Q: The target is the bacterial putative N-acetyltransferase YvbK: MPSNMTFSEVTPQHIPASLLLEADPSASSIASYILDSWCVVASFGDKVVAACVVKPIGDKRAELFNIAVSPEFQGKGCGTQLLRYMIQFVRAKDMKRLELGTGTFGYQLTFYQRMGFRVFDVVTGHFLDNYDEPIWENGVQHKDMLRLYLDL

The starting minibinder is: SEGLRRAYERFMRERAPGNALVKDVYLLMMHFVESPDKSQDDKEWFRDLIVDAVEKNLGPQPGLERLGELLMRFFETQTPDDLLEVLEQVLGMQ

Predicted complex (target, then binder):
Amino acid sequence: MPSNMTFSEVTPQHIPASLLLEADPSASSIASYILDSWCVVASFGDKVVAACVVKPIGDKRAELFNIAVSPEFQGKGCGTQLLRYMIQFVRAKDMKRLELGTGTFGYQLTFYQRMGFRVFDVVTGHFLDNYDEPIWENGVQHKDMLRLYLDL
Amino acid sequence: SEGLRRAYERFMRERAPGNALVKDVYLLMMHFVESPDKSQDDKEWFRDLIVDAVEKNLGPQPGLERLGELLMRFFETQTPDDLLEVLEQVLGMQ
Repeated sequence: MPSNMTFSEVTPQHIPASLLLEADPSASSIASYILDSWCVVASFGDKVVAACVVKPIGDKRAELFNIAVSPEFQGKGCGTQLLRYMIQFVRAKDMKRLELGTGTFGYQLTFYQRMGFRVFDVVTGHFLDNYDEPIWENGVQHKDMLRLYLDL
Repeated sequence: SEGLRRAYERFMRERAPGNALVKDVYLLMMHFVESPDKSQDDKEWFRDLIVDAVEKNLGPQPGLERLGELLMRFFETQTPDDLLEVLEQVLGMQ
């Protein structure tokens, strides 16, 4: 973890759009959730290098819609620290549960599981139904989405 | 907003049938139109979002600067003519 790293909550416009596109290639998706969202960032000096976007979805539940780390800062623990910061932030908002969707395989699934998230549902065909182009990782097409949760 | 939708539907039918990028740009523009309390910062952020999305799709190219200019014009006027200039620019970049 770089020693100049700071974490803060920001308005959505503070997050560079290109950073959010690193994690979610669908600009339509980003536009659908970005306004009125809770955003936290990691900054190295004055530069935003990671961002996390969450919204309340009712019944004291929040949804994590985007977590993105600038390529220069990937693999250095920045995403883990940012998600820990967001978890404390949503607890302070009196949320009782944080939910998200991710693919059935790959780095992101393991990342969330290490943070204590557990599977509670599957949305079969999610990536087939909601993306115009196939999404490939390591030669395998993403098709189904796992719903994950963390009790706060 | 009905005039914008009709102009888009005619453009898609006549000029860009099945064009996913044109459709995505249109939908992003409509997200801006439908957003409450639009500030100058909101206009610039949505311009950046759309330009960056197009750049990720098509790669760096000179048409991106013109696209940004046309988007800022549309966000100011919200007329069907300015909508169509954006969509023509996106189509022509492909």

A: Every structure and binding outcome here is a computed prediction, not a measurement.

Q: The first variant puts tyrosine in place of the binder's His31, which sits on helix 2 and rests against the target's Ala31 and Ser32. If built, would it beat the starting design?

A: Probably not; it is predicted to fall short. It has no reliable modelled placement, and the larger ring may fit poorly here.

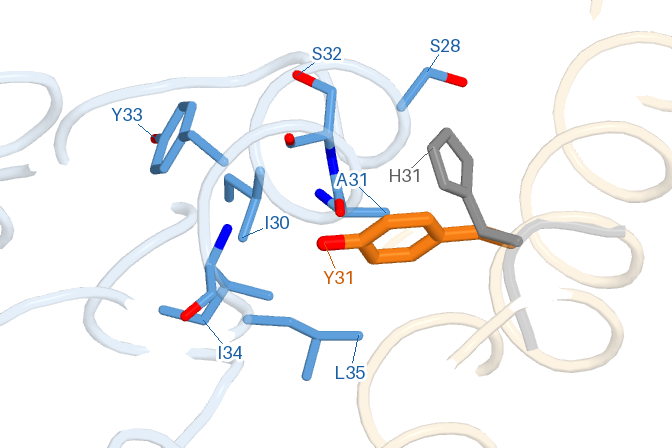
Tyrosine (orange) in place of His31 (gray), laid onto the earlier design's pose near target Ala31 and Ser32 (blue). Each close-up shows one of several predicted models, with close polar atoms joined by dashes; the description keeps to bonds found in a majority of the models.

Q: On binder helix 3, Phe46 lies against the target's Leu35. Could methionine in its place cost some grip?

A: Yes, the predicted grip loosens greatly. No trustworthy bound structure emerges, so contacts cannot explain the loss.

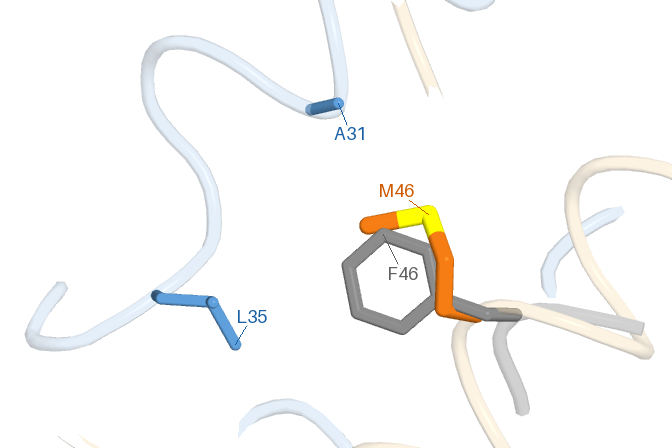
Methionine in place of Phe46, with target Ala31 and Leu35.

Q: The binder's Ala53, on helix 3, grazes the target's Leu21 and Ala27. Is weaker binding predicted with isoleucine there?

A: Yes, much weaker binding is predicted. The variant's position is uncertain, but a branched side chain may crowd a space that suits a methyl group.

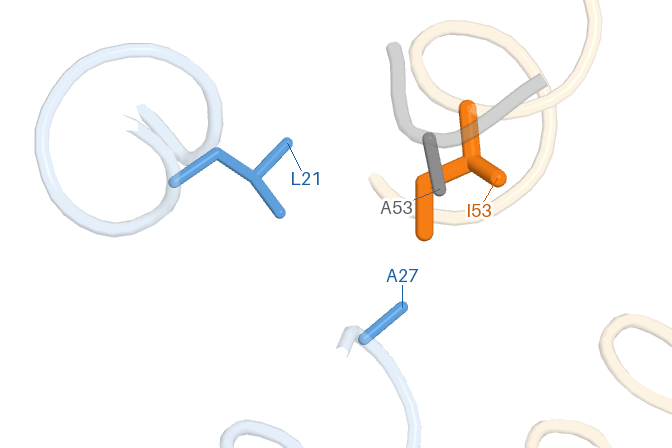
Isoleucine in place of Ala53, with target Leu21 and Ala27.

Q: Leu49, on the same helix, nestles among the target's Ala17, Leu21, Ala27 and Ala31. Does tyrosine in its place raise predicted binding?

A: It doesn't; predicted binding drops sharply, with no dependable pose. This nonpolar patch probably has trouble accommodating a large ring with a polar tip.

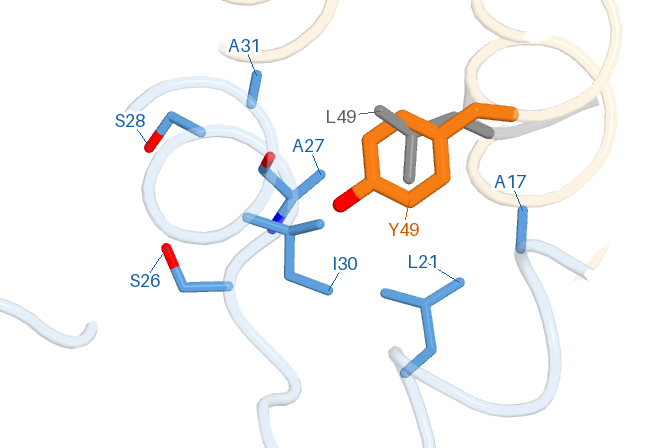
Tyrosine in place of Leu49, with target Ala17, Leu21, Ala27 and Ala31.

Q: Asp24, on binder helix 2, sits near another negative charge, the target's Asp132. How would you rate threonine in its place?

A: Harmful to binding, by prediction, and the bound arrangement is unclear. Removing a like charge might have helped, so the aspartate perhaps offers something threonine cannot.

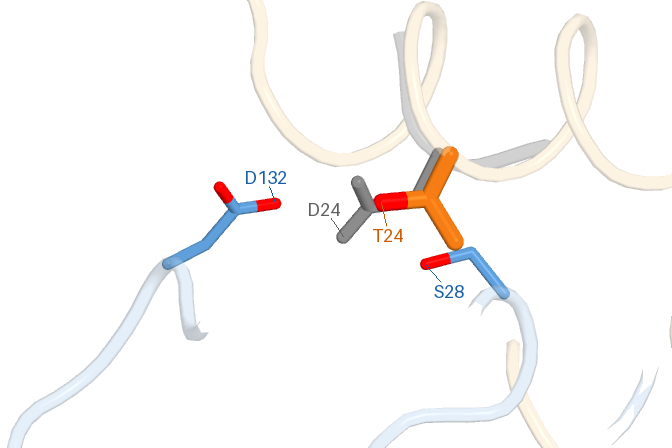
Threonine in place of Asp24, with target Ser28 and Asp132.

Q: What verdict would you give valine in place of the binder's His31, which meets the target's Ala31 and Ser32?

A: Unfavourable; computed binding goes down, without a settled placement. Since tyrosine also loses, histidine's particular shape and polarity may suit this spot.

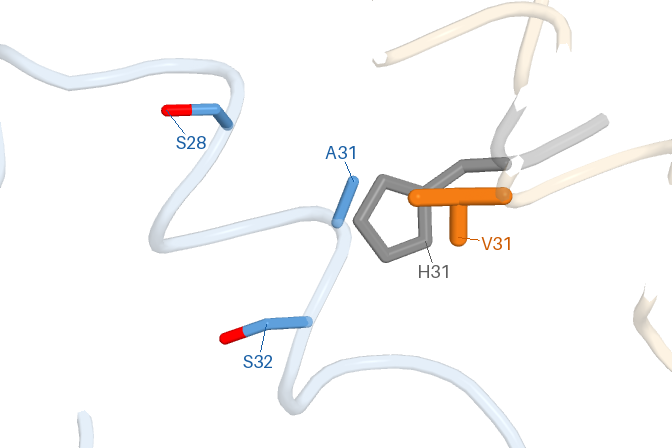
Valine in place of His31, with target Ser28, Ala31 and Ser32.

Q: Lys56, on binder helix 3, leans on the target's Leu21. Would a variant with glutamine there beat the best design so far?

A: Probably not; they are predicted to be about even, so lysine stays. Glutamine brushes the target's Leu21 and Pro25, suggesting that another flexible, polar side chain can serve.

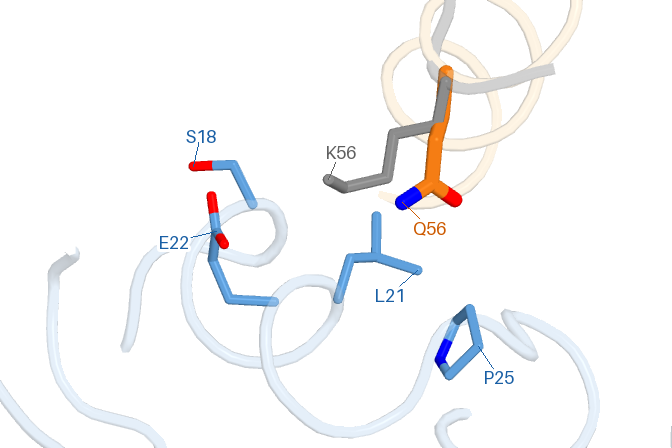
Glutamine in place of Lys56, with target Leu21 and Pro25.

Q: Its helix neighbour Asn57 makes no lasting contact with the target. Could lysine in its place cost some grip?

A: No, the modelled grip tightens, and this becomes the best design so far. Lys57 has no consistent partner either, so contacts don't explain the gain. Longer-range attraction to acidic target residues is one possibility.

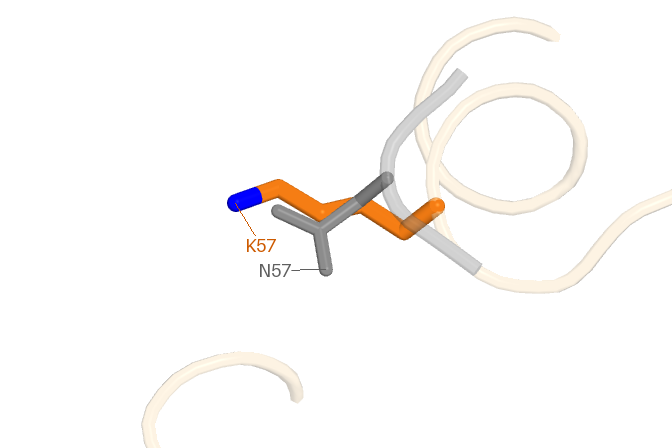
Lysine in place of Asn57, with no target residue near enough to draw.

Q: With Lys57 carried forward, the binder's Lys56 only skims the target's Leu21. Is weaker binding expected with tyrosine in place of Lys56?

A: Yes, far weaker binding is expected, and no clear pose emerges. A rigid ring may be unable to adjust as lysine and glutamine can.

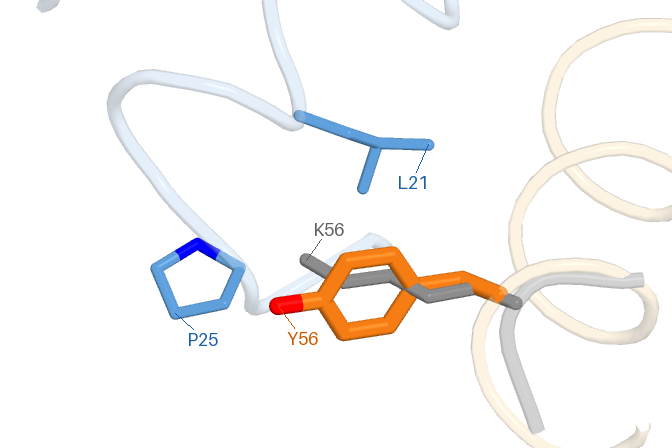
Tyrosine in place of Lys56, with target Leu21 and Pro25.

Q: Leu28, on binder helix 2, presses against the target's Ala27 and Ser28. Does tryptophan in its place raise computed binding?

A: It doesn't; it greatly lowers predicted binding. The new contacts are uncertain, but so large a ring could hold the helix away from the target.

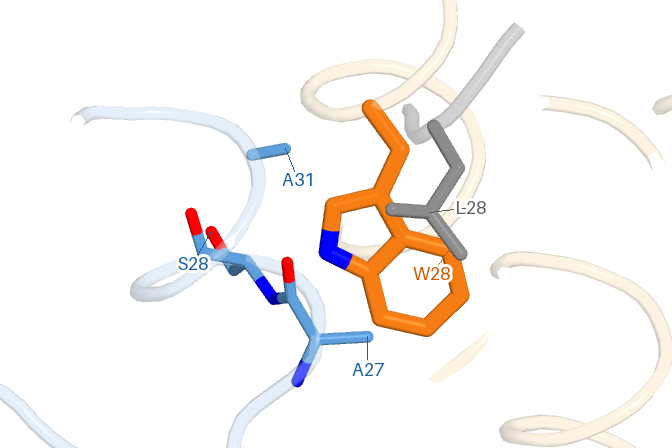
Tryptophan in place of Leu28, with target Ala27, Ser28 and Ala31.

Q: The binder's Phe46 now touches the target's Ala31 and Leu35. How would you rate aspartate in its place?

A: Highly beneficial, by prediction, so Asp46 joins Lys57 in the best design so far. The aspartate has no persistent target contact. Elsewhere, the binder's His31 gains a hydrogen bond to the backbone of target Ala31, and the binder's Phe32 settles against that alanine. Packing is lost between binder His31 and target Ser32, and between binder Asp41 and target Gln13. A shorter side chain may let helix 2 reseat in a way that phenylalanine and methionine do not.

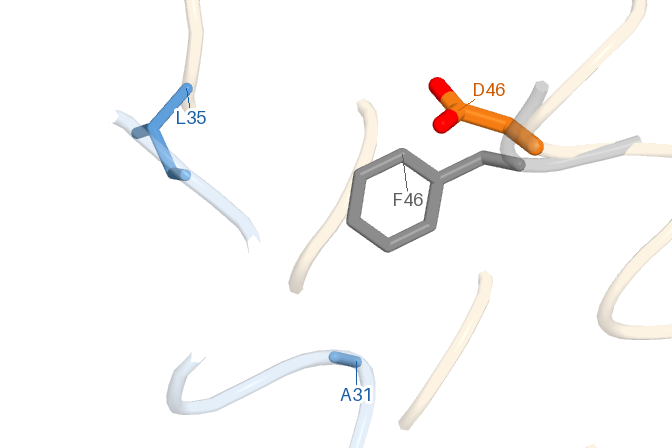
Aspartate in place of Phe46, with target Ala31 and Leu35.

Q: In this design, the binder's Leu49 contacts the target's Ala17, Leu21, Ala27, Ile30 and Ala31. What is the verdict on tyrosine there now?

A: Very unfavourable; computed binding falls steeply, again with no reliable placement. Losing in both backgrounds suggests that the patch itself suits leucine better.

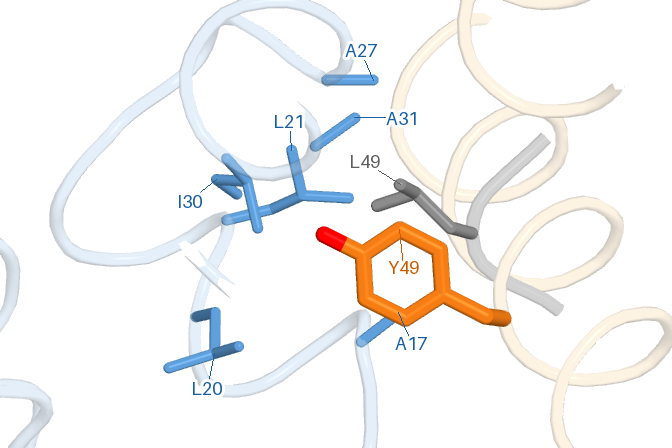
Tyrosine in place of Leu49, with target Ala17, Leu21, Ala27 and Ile30.

Q: Asp52, on binder helix 3, rests on the target's Ser18 and hydrogen-bonds to its backbone. Would a variant with tryptophan there beat the best design so far?

A: Probably not; it is predicted to fall far short. Its pose is unresolved, but tryptophan cannot accept a hydrogen bond as aspartate does, which may account for the loss.

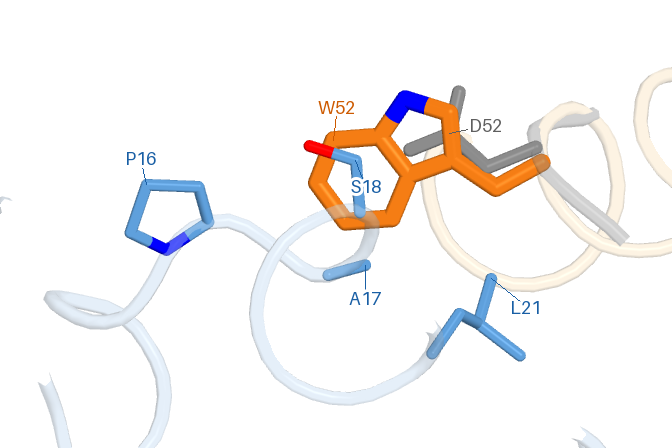
Tryptophan in place of Asp52, laid onto the earlier design's pose near target Ala17, Ser18 and Leu21.

Q: Could leucine in place of Asp52, at that same contact with target Ser18, cost some grip?

A: Yes, the expected grip loosens greatly, with no convincing bound structure. Leucine is much nearer aspartate's size, which points to lost polar bonding more than bulk.

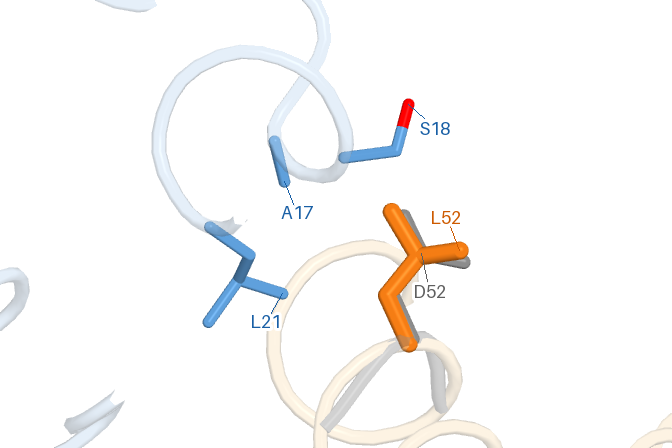
Leucine in place of Asp52, laid onto the earlier design's pose near target Ser18.

Q: The binder's Lys56 currently lies against the target's Leu21. Is weaker binding predicted with phenylalanine in its place?

A: Yes, much weaker binding is predicted, and the placement is doubtful. Phenylalanine lacks tyrosine's hydroxyl, so their shared ring is the likelier problem.

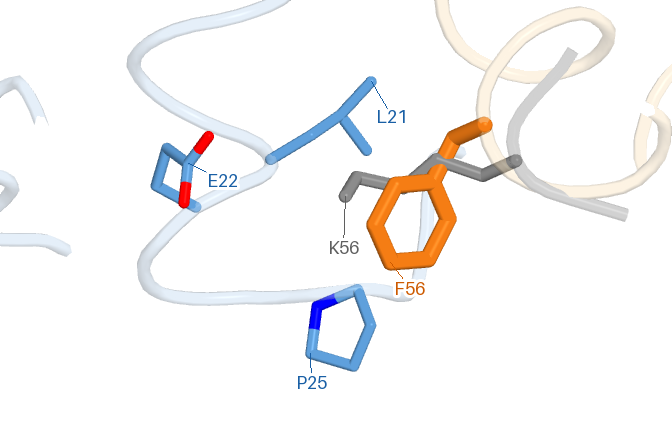
Phenylalanine in place of Lys56, with target Leu21, Glu22 and Pro25.

Q: Does glycine in place of the binder's Asp52, the partner of target Ser18, raise modelled binding?

A: It doesn't; predicted binding is far lower. Glycine only grazes the target's Leu21, and the bond to Ser18 is gone. Glycine can also destabilize a helix, but the missing hydrogen bond would explain all three replacements.

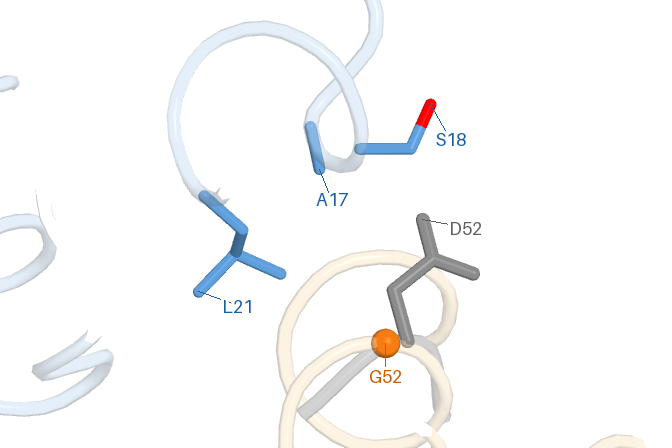
Glycine in place of Asp52, with target Ala17, Ser18 and Leu21.

Q: What verdict would you give alanine in place of the binder's Leu28, which sits against the target's Ala27 and Ser28?

A: Very favourable; predicted binding rises greatly, and the mutation is kept. Alanine holds both contacts. The binder's Ala20 now meets target Asp132 and Glu133, its Lys23 reaches Asp132, and its Asp24 is no longer close to that like charge. The target's Ala31 loses its hydrogen bond with binder His31 and its contact with binder Leu49. Given the loss with tryptophan, a small side chain probably lets helix 2 sit more snugly.

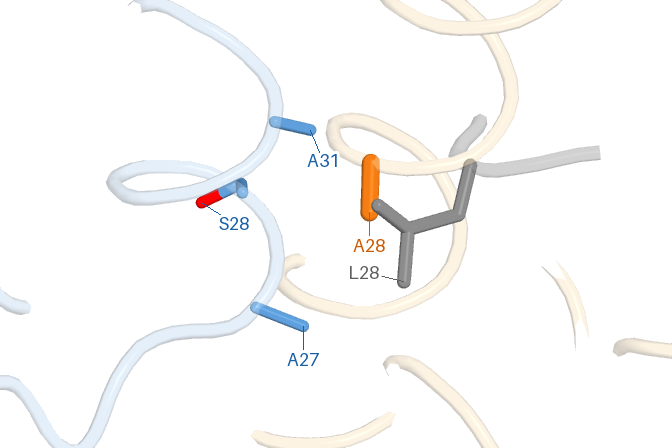
Alanine in place of Leu28, with target Ala27, Ser28 and Ala31.

Q: Which design is best overall?

A: The one with alanine in place of Leu28, aspartate in place of Phe46 and lysine in place of Asn57. It is predicted to bind far better than the start, with a confidently modelled interface: SEGLRRAYERFMRERAPGNALVKDVYLAMMHFVESPDKSQDDKEWDRDLIVDAVEKKLGPQPGLERLGELLMRFFETQTPDDLLEVLEQVLGMQ

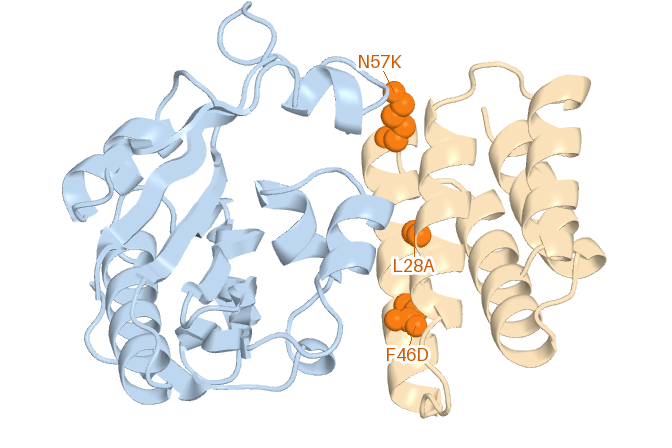
The whole final complex, with the target pale blue, the binder pale orange and the mutated side chains as orange spheres.

Q: What does this target want from a binder?

A: The predictions favor a nonpolar centre with polar bonds around it. On binder helix 3, Trp45 lies against the target's Gln13, Ala17, Leu20 and Ile34 and hydrogen-bonds to the backbone of Ile15. The binder's Leu49 and small Ala53 cover target Leu21 and Ala27, while its Asp42 bonds to target Gln13. Binder position 56 suits flexible lysine or glutamine, and Lys57 forms a salt bridge with target Glu133 in the final model. Aspartate is favored at binder position 52, although its bond to Ser18 is not among the final contacts.

On helix 2, they favor alanine at 28, histidine at 31 and aspartate at 24, which ends up hydrogen-bonded to the target's Ser26 and Ser28 and to the backbone of Ala27 and Ser28. The binder's Lys23 adds a salt bridge to target Asp132.

They argue against aromatic rings at binder positions 28, 49 and 56, isoleucine at 53, and the tested replacements of Asp24, His31 and Asp52. At 46, they favor a short aspartate over phenylalanine or methionine, even though it makes no lasting contact of its own.